User: What surface of peptide deformylase from Planctomycetota does this minibinder cover?

Target: MPVDPSTLAVVTYPAPILRTRSTPVEGITDEVRAVALRMIELMFASDGIGLAANQVGLPWRLFVAHVPASDDPDDPRSPESDTPTATGAPTVYINPVLSDPERDLTPMEEGCLSLPEIHGEVRRPSQITITALDLQGRRFTQRGAGLLARCWQHEVDHLEGVLILDRMTPASRLRNRARVRDLEDGAQGRPS

Starting binder: MVYKVKNLSKRRVQLFKFFFDLFLQDPNAFDPFFLKRFMKLLKEIQNAPEEEKKEVRKILAAVNPKEFKEFFKEFLKAYEELKR

Predicted complex (target, then binder):
Amino acid sequence: MPVDPSTLAVVTYPAPILRTRSTPVEGITDEVRAVALRMIELMFASDGIGLAANQVGLPWRLFVAHVPASDDPDDPRSPESDTPTATGAPTVYINPVLSDPERDLTPMEEGCLSLPEIHGEVRRPSQITITALDLQGRRFTQRGAGLLARCWQHEVDHLEGVLILDRMTPASRLRNRARVRDLEDGAQGRPS
Amino acid sequence: MVYKVKNLSKRRVQLFKFFFDLFLQDPNAFDPFFLKRFMKLLKEIQNAPEEEKKEVRKILAAVNPKEFKEFFKEFLKAYEELKR
Repeated sequence: MPVDPSTLAVVTYPAPILRTRSTPVEGITDEVRAVALRMIELMFASDGIGLAANQVGLPWRLFVAHVPASDDPDDPRSPESDTPTATGAPTVYINPVLSDPERDLTPMEEGCLSLPEIHGEVRRPSQITITALDLQGRRFTQRGAGLLARCWQHEVDHLEGVLILDRMTPASRLRNRARVRDLEDGAQGRPS
Repeated sequence: MVYKVKNLSKRRVQLFKFFFDLFLQDPNAFDPFFLKRFMKLLKEIQNAPEEEKKEVRKILAAVNPKEFKEFFKEFLKAYEELKR
């Protein structure tokens, strides 16, 4: 039965779909296109710069992103580089594969739409390459840096059922322990 | 991934620009569901702060007159189809 885009909403931890490994999108149908556009709408309606299909309840290897350019030259998330750190427009990534990560890890604070009020330090490669299909089924490969590279890795993690809860530093895990527990308790149906 | 947005009008203008550009490139990319969503967005902008309306007018003004005429013509066609 085709997915109705109007029913999609961002799900929150501990929804089981967030721990599910997504399966490849096998065809770029009108359904896939409509879902991707709805995900872009949902991402913009929130504080999101990236959103994975798992976060809207779908086990699809698909995510969307729109990573803003910084107009602050001192912003460490957008270093000066010939390698892009932002998207020029909202972008759809179908069946994405990451490759060629930079060896050195850079720390950055990350948040997640499915983990409200949780932020933590995560160490990740500062540059990486992504290969994916666009909405026309065309394969593309792009090297990214800074916030763009960060966003790609964060979103691909979602497609593997991995959350920043799994990747944040021990100090960040301790800091967020109470909030994580609140989210788990709320899923038992209790009013918050 | 979350990025703190300090100005809601900027996010709504960015979404408008995205749908507007998509419609200019391919008017048939909009089905009735997304046309309805675009109409809702336009109504929200109509009631938005003047700063936001100014940004939208800048986006519209950046389109050459030929492209704007085509957008308007296609938009009216889609709107009339939606009213059925």

Expert: It covers a pocket lined by target I49, E110, C151 and H154, which holds binder M1, and a helical face around target L37, E41 and F44, which meets the binder's first two helices. Every structure and binding effect here is computed, not measured.

User: Is L15Y/R37Y predicted to retain, exceed or fall short of the starting binding?

Expert: It retains it, so the start remains the running best. Binder Y15 shifts from target E41 toward I40, H66 and P90, while binder Y37 gives up a salt bridge to E41 but escapes the like charge of target R38. Gains and losses may cancel.

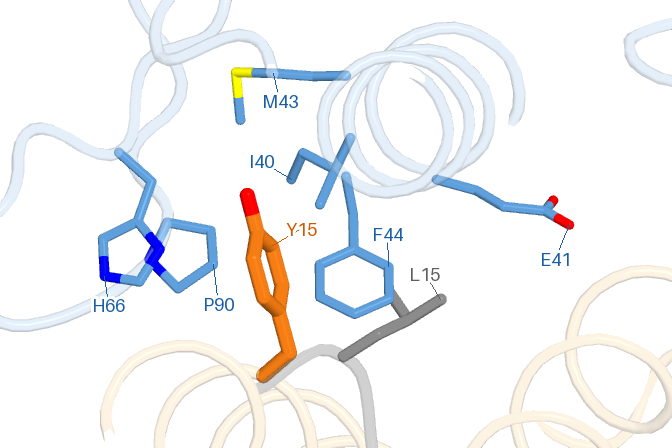
L15Y near target I40, F44, H66 and P90, with the old side chain gray, the new one orange and target residues blue. Only one of the repeated predictions is pictured each time, with dashes for its possible hydrogen bonds; the text counts only contacts that most of the models share.

User: Suppose Y3K/R11E/F18L were present. Would this be a poorer binder?

Expert: Yes, it is predicted to be poorer, and is dropped. No reliable pose emerges, so new contacts are unknown. Previously, binder Y3 lay against target I49, R11 against F44, and F18 against L37 and I40. Placing glutamate near acidic target D47 could be one problem.

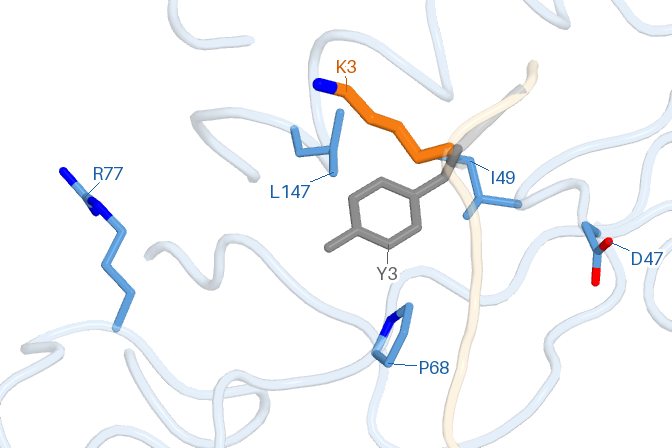
Y3K with target D47, I49, P68 and L147.

User: What consequence does V2K/V5L/F19M have for binding?

Expert: Predicted binding becomes stronger, making this the running best. Binder K2 keeps valine's backbone hydrogen bond to target G111. Where the old side chains only grazed the target, binder L5 now meets P68 and M19 meets L37. Better nonpolar packing may help, though no swap is isolated.

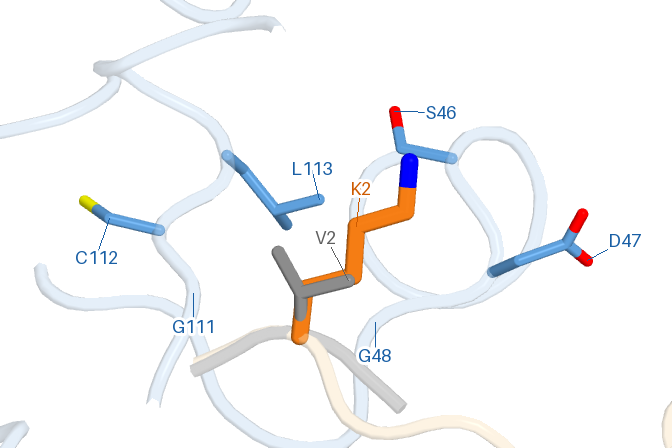
V2K with target D47, G111, C112 and L113.

User: N7T/F33Y/F34Q: good idea or bad idea?

Expert: Bad idea by the prediction; binding drops sharply, and the swaps are discarded. In the binder's second helix, Y33 keeps target P5 but loses A34 and L37, and Q34 only skims the surface phenylalanine covered. Binder T7 brushes target P68. Polar groups probably suit this largely nonpolar patch poorly.

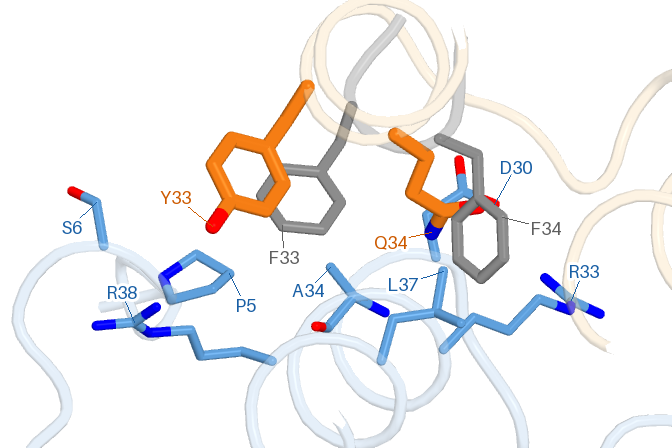
F33Y/F34Q with target P5, R33, A34 and L37.

User: Does Y3G/R11K show enhanced affinity over the running best?

Expert: Yes, predicted affinity is enhanced, and both swaps carry forward. Binder G3 sheds tyrosine's packing on target I49, M108 and L147 but makes a backbone hydrogen bond to D47. Binder K11 stays against target F44 and adds a salt bridge to D47. Together they may seat the binder better around that acidic loop.

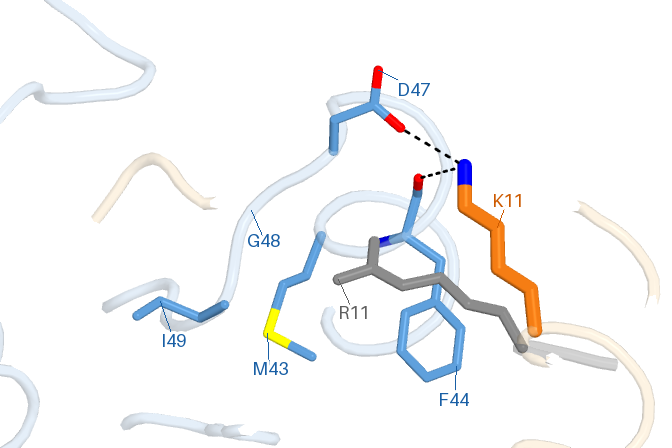
R11K with target F44, D47 and G48.

User: Does K6Q/D26F/D31V cost us any binding?

Expert: No, it gains predicted binding and becomes the running best. Binder K6 had no lasting contact, whereas Q6 hydrogen-bonds to target D47 and G48 and rests on P68. Binder F26 trades a salt bridge with target R33 for packing against it. Binder V31 removes a negative charge near target D30 and reaches P5. Any of these could contribute.

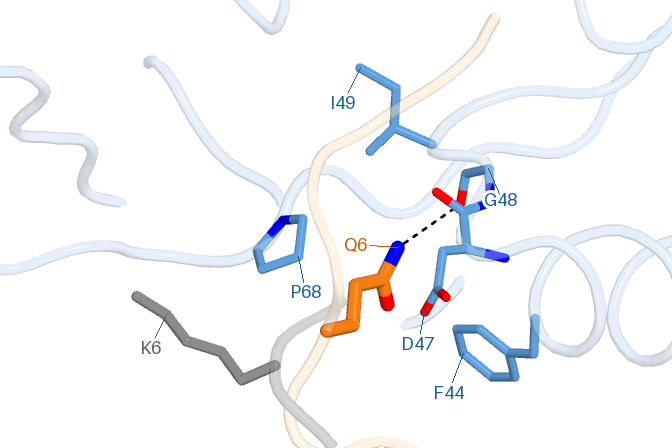
K6Q with target D47, G48 and P68.

User: Does Q14A/F33Y/R37S retain, exceed or fall short of the running best?

Expert: It retains the predicted binding, so the running best stands. Binder A14 still touches target F44 and P90 but loses the hydrogen bond to G88. Binder Y33 and S37 both hydrogen-bond to target E41, perhaps compensating for arginine's lost salt bridge.

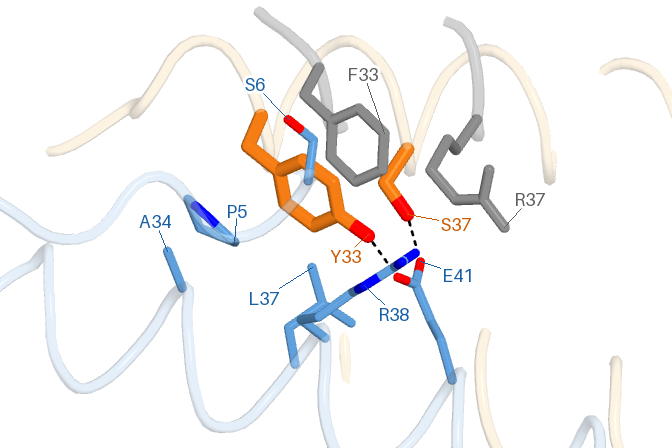
F33Y/R37S with target P5, S6, R38 and E41.

User: Would F33Y/F72L make it a poorer binder?

Expert: Yes, a much poorer one in the prediction, so it is set aside. Binder Y33 again bonds to target E41, while binder L15 and L22 lose packing on target F44 and L37. Position 72, in the binder's fourth helix, makes no stable target contact with either residue. An effect on the fold is possible, but the contacts don't settle it.

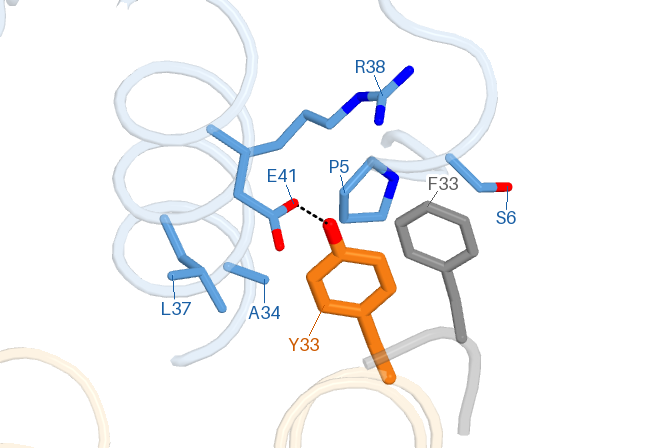
F33Y with target P5, S6, L37 and E41.

User: What does K17Q/F33Y/R37S do to binding?

Expert: Predicted binding is essentially unchanged, and the running best stays. Binder position 17 has no regular target partner before or after. Binder S37 bonds to target E41, while Y33 moves from S6 and R38 to P5 and A34. This pair seems tolerated even without tyrosine's hydrogen bond.

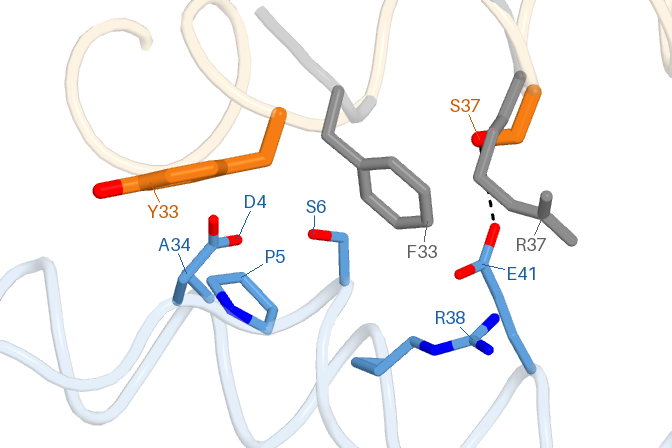
F33Y/R37S with target P5, S6, A34 and E41.

User: How about G3N/Q14M/R37N, good or bad?

Expert: Bad; predicted binding drops, and we leave it behind. Binder N3 touches target I49 but loses glycine's backbone bond to D47, and neighbouring K2 and K4 lose contacts too. Binder M14 exchanges target F44 and G88 for H66, and N37 hydrogen-bonds to E41 in place of the salt bridge. A disturbed N-terminal segment is one plausible cause.

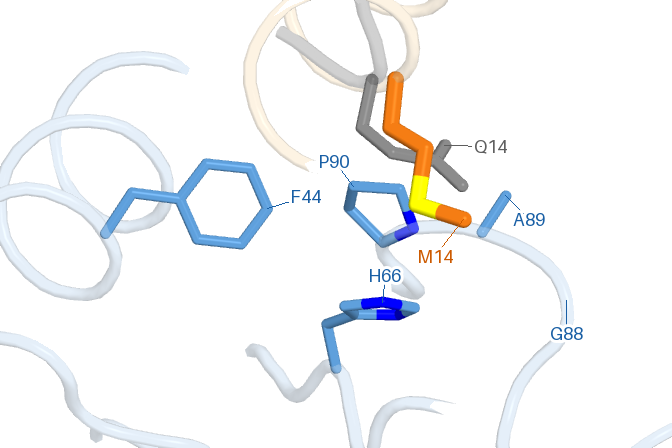
Q14M with target F44, H66, G88 and P90.

User: Is affinity enhanced with A29S/F33Y/R37S?

Expert: No, it is predicted to be comparable, so nothing carries forward. Binder S29 replaces alanine's packing on target D30 and R33 with a hydrogen bond to D30. Binder Y33 and S37 bond to target E41, apparently an even exchange again.

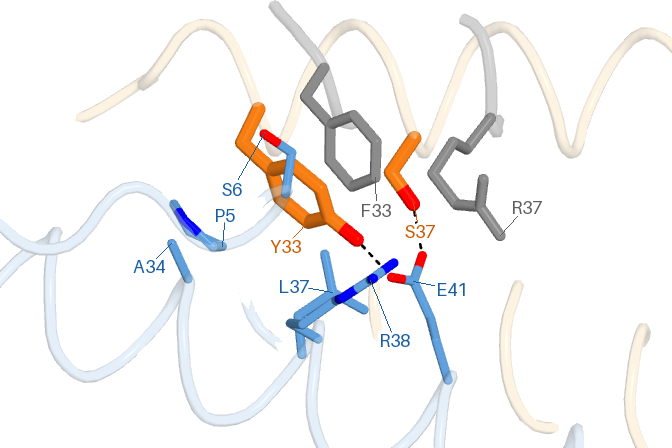
F33Y/R37S with target S6, L37, R38 and E41.

User: Do we lose anything with F26I/F33Y?

Expert: Yes, predicted binding is lost, and the running best holds. Binder I26 touches target R33 and Q136 as phenylalanine did, though with a smaller surface. Binder Y33 moves from target S6 and R38 to P5, A34 and L37. So far F33Y breaks even only alongside R37S, but other swaps always accompany it, so the link is uncertain.

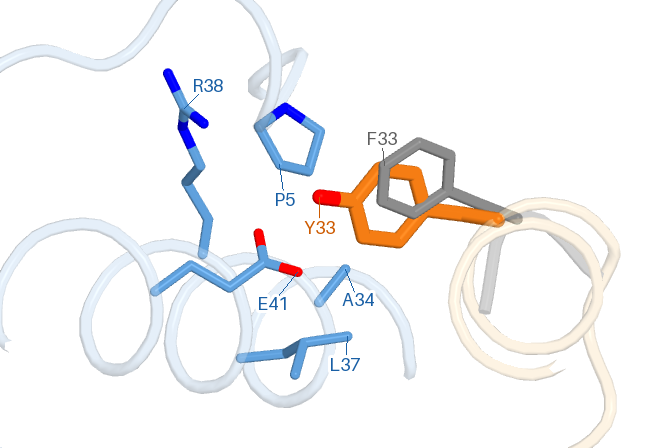
F33Y with target P5, A34 and L37, the old binder laid onto the new pose.

User: Does K4N/V31L/F33N match, exceed or fall short of the running best?

Expert: It falls far short in the prediction and is dropped. Binder N4 loses lysine's salt bridge to target D75, L31 loses valine's contact with P5, and N33 leaves S6 and R38, merely grazing D4. The binder seems to loosen at both ends of the interface.

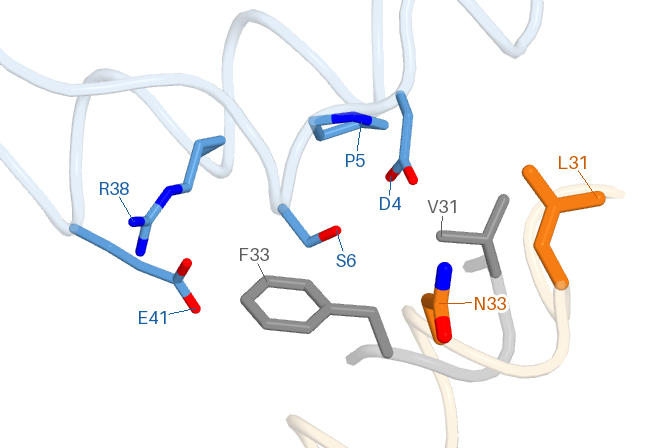
F33N/V31L with target D4, P5, S6 and R38.

User: Suppose K11M/F18Y/L22I were present. Would binding be poorer?

Expert: Yes, poorer as modelled, so this step is not kept. Uncharged binder M11 still lies on target F44 but cannot form a salt bridge with D47. Binder Y18 leaves target V92 and L135 for P90, perhaps because its hydroxyl suits that greasy patch badly. Binder I22 keeps target L37 but loses R33.

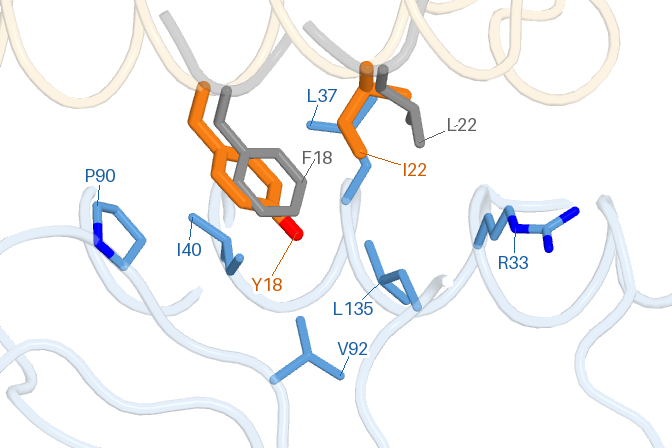
F18Y/L22I with target R33, L37, P90, V92 and L135.

User: What consequence does Q6S/F26L have?

Expert: Predicted binding becomes much weaker, and both swaps are discarded. Binder S6 loses glutamine's hydrogen bonds to target D47 and G48 and its packing on P68, probably for lack of reach. Binder L26 still meets target R33 and Q136. The contacts point toward position 6, though losing the ring at 26 may also matter.

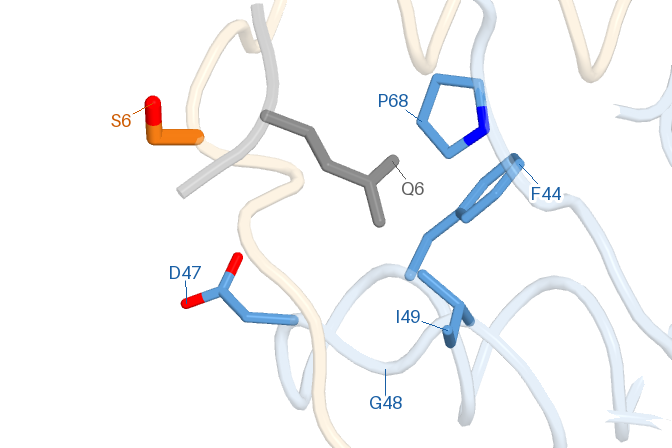
Q6S with target D47, G48 and P68.

User: F18Y/A29P/F33L: good idea or bad?

Expert: Bad idea; predicted binding drops steeply, and the running best stays. The swaps alter binder F18 on target L37 and I40, A29 beside D30, and F33 on S6 and R38. Proline could also strain the binder's loop, but without a trustworthy pose the cause stays open.

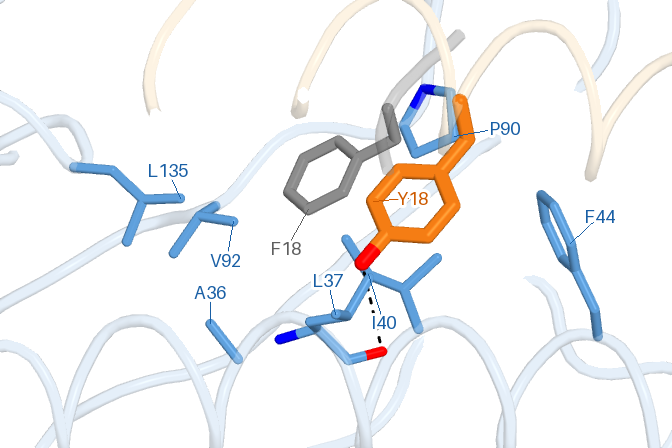
F18Y with target L37, I40, V92 and L135.

User: Does M1F/K2L/N28D enhance affinity?

Expert: No, predicted affinity is diminished, so it is not adopted. Binder F1 keeps methionine's pocket contacts and adds target L147. Binder L2, however, loses lysine's hydrogen bond to target L115 and its contact with H119, while binder D28 puts a negative charge near target D30. Those changes may outweigh any added packing.

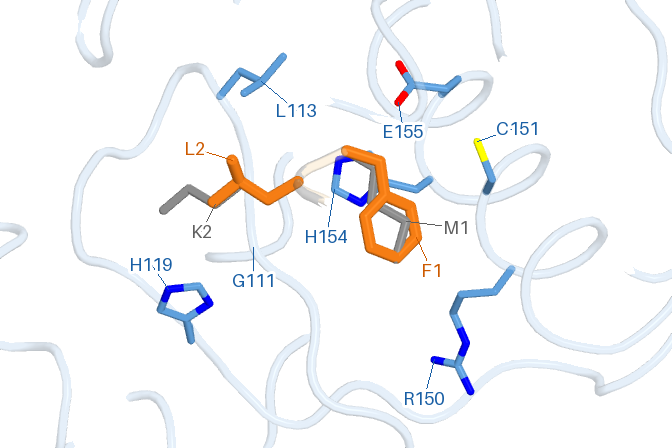
M1F/K2L with target G111, L113, H119, C151 and H154.

User: Does Q6N/Q14I/Q25E cost us anything?

Expert: Yes, it costs predicted binding and is dropped. Binder N6 loses its hold on target D47, G48 and P68, again suggesting that length matters. Binder I14 keeps target F44 and P90 but not the bond to G88, a loss tolerated with alanine. Binder E25 preserves the hydrogen bond to target Q136.

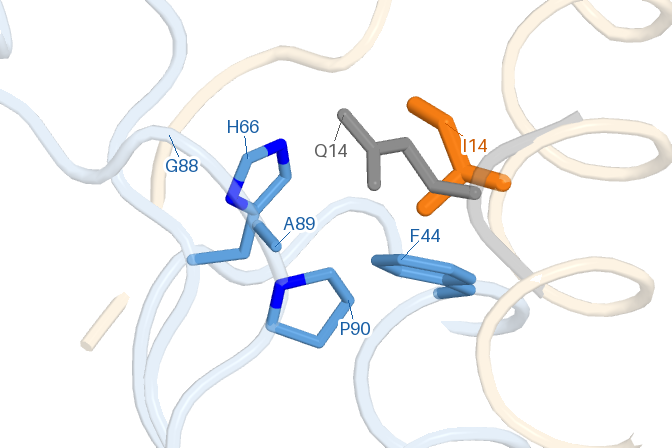
Q14I with target F44, G88 and P90.

User: Which design comes out best overall?

Expert: The one carrying V2K/Y3G/V5L/K6Q/R11K/F19M/D26F/D31V. It has a confidently modelled interface and is predicted to bind far better than the start.

Final binder: MKGKLQNLSKKRVQLFKFMFDLFLQFPNAFVPFFLKRFMKLLKEIQNAPEEEKKEVRKILAAVNPKEFKEFFKEFLKAYEELKR

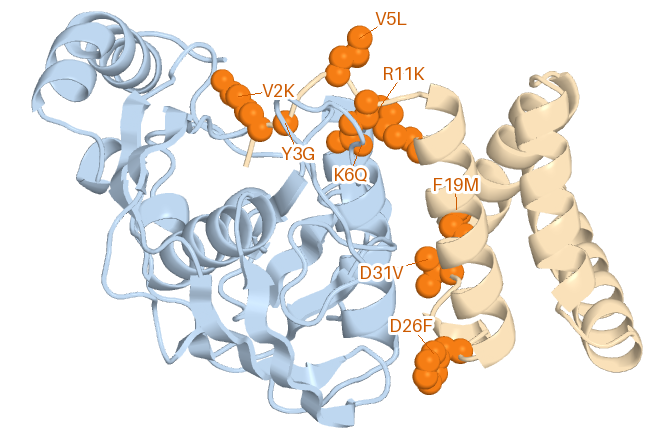
The final complex, with the target pale blue, the binder pale orange and side chains that differ from the start as orange spheres.

User: What does this target want from a binder?

Expert: The predictions favor an N-terminal segment held by backbone hydrogen bonds, with binder M1 in the pocket, K2 along target G111 and glycine at 3. Around target D47 and D75, they favor lysines at binder 11 and 4 and the reach of glutamine at 6.

On the helical face, they favor nonpolar cover: binder L15 on target F44, and F18, M19, L22 and F34 around target L37. Binder F26 lies against target R33, while V31 and F33 cover target P5 and S6. Binder position 37 is more forgiving, with serine tolerated alongside Y33.

They disfavor designs with shorter side chains at binder 6, no positive charge at 11, replacements for F18 or F26, small polar residues at 33 or 34, or acids near target D30. Because swaps come in groups, each of these preferences is an inference.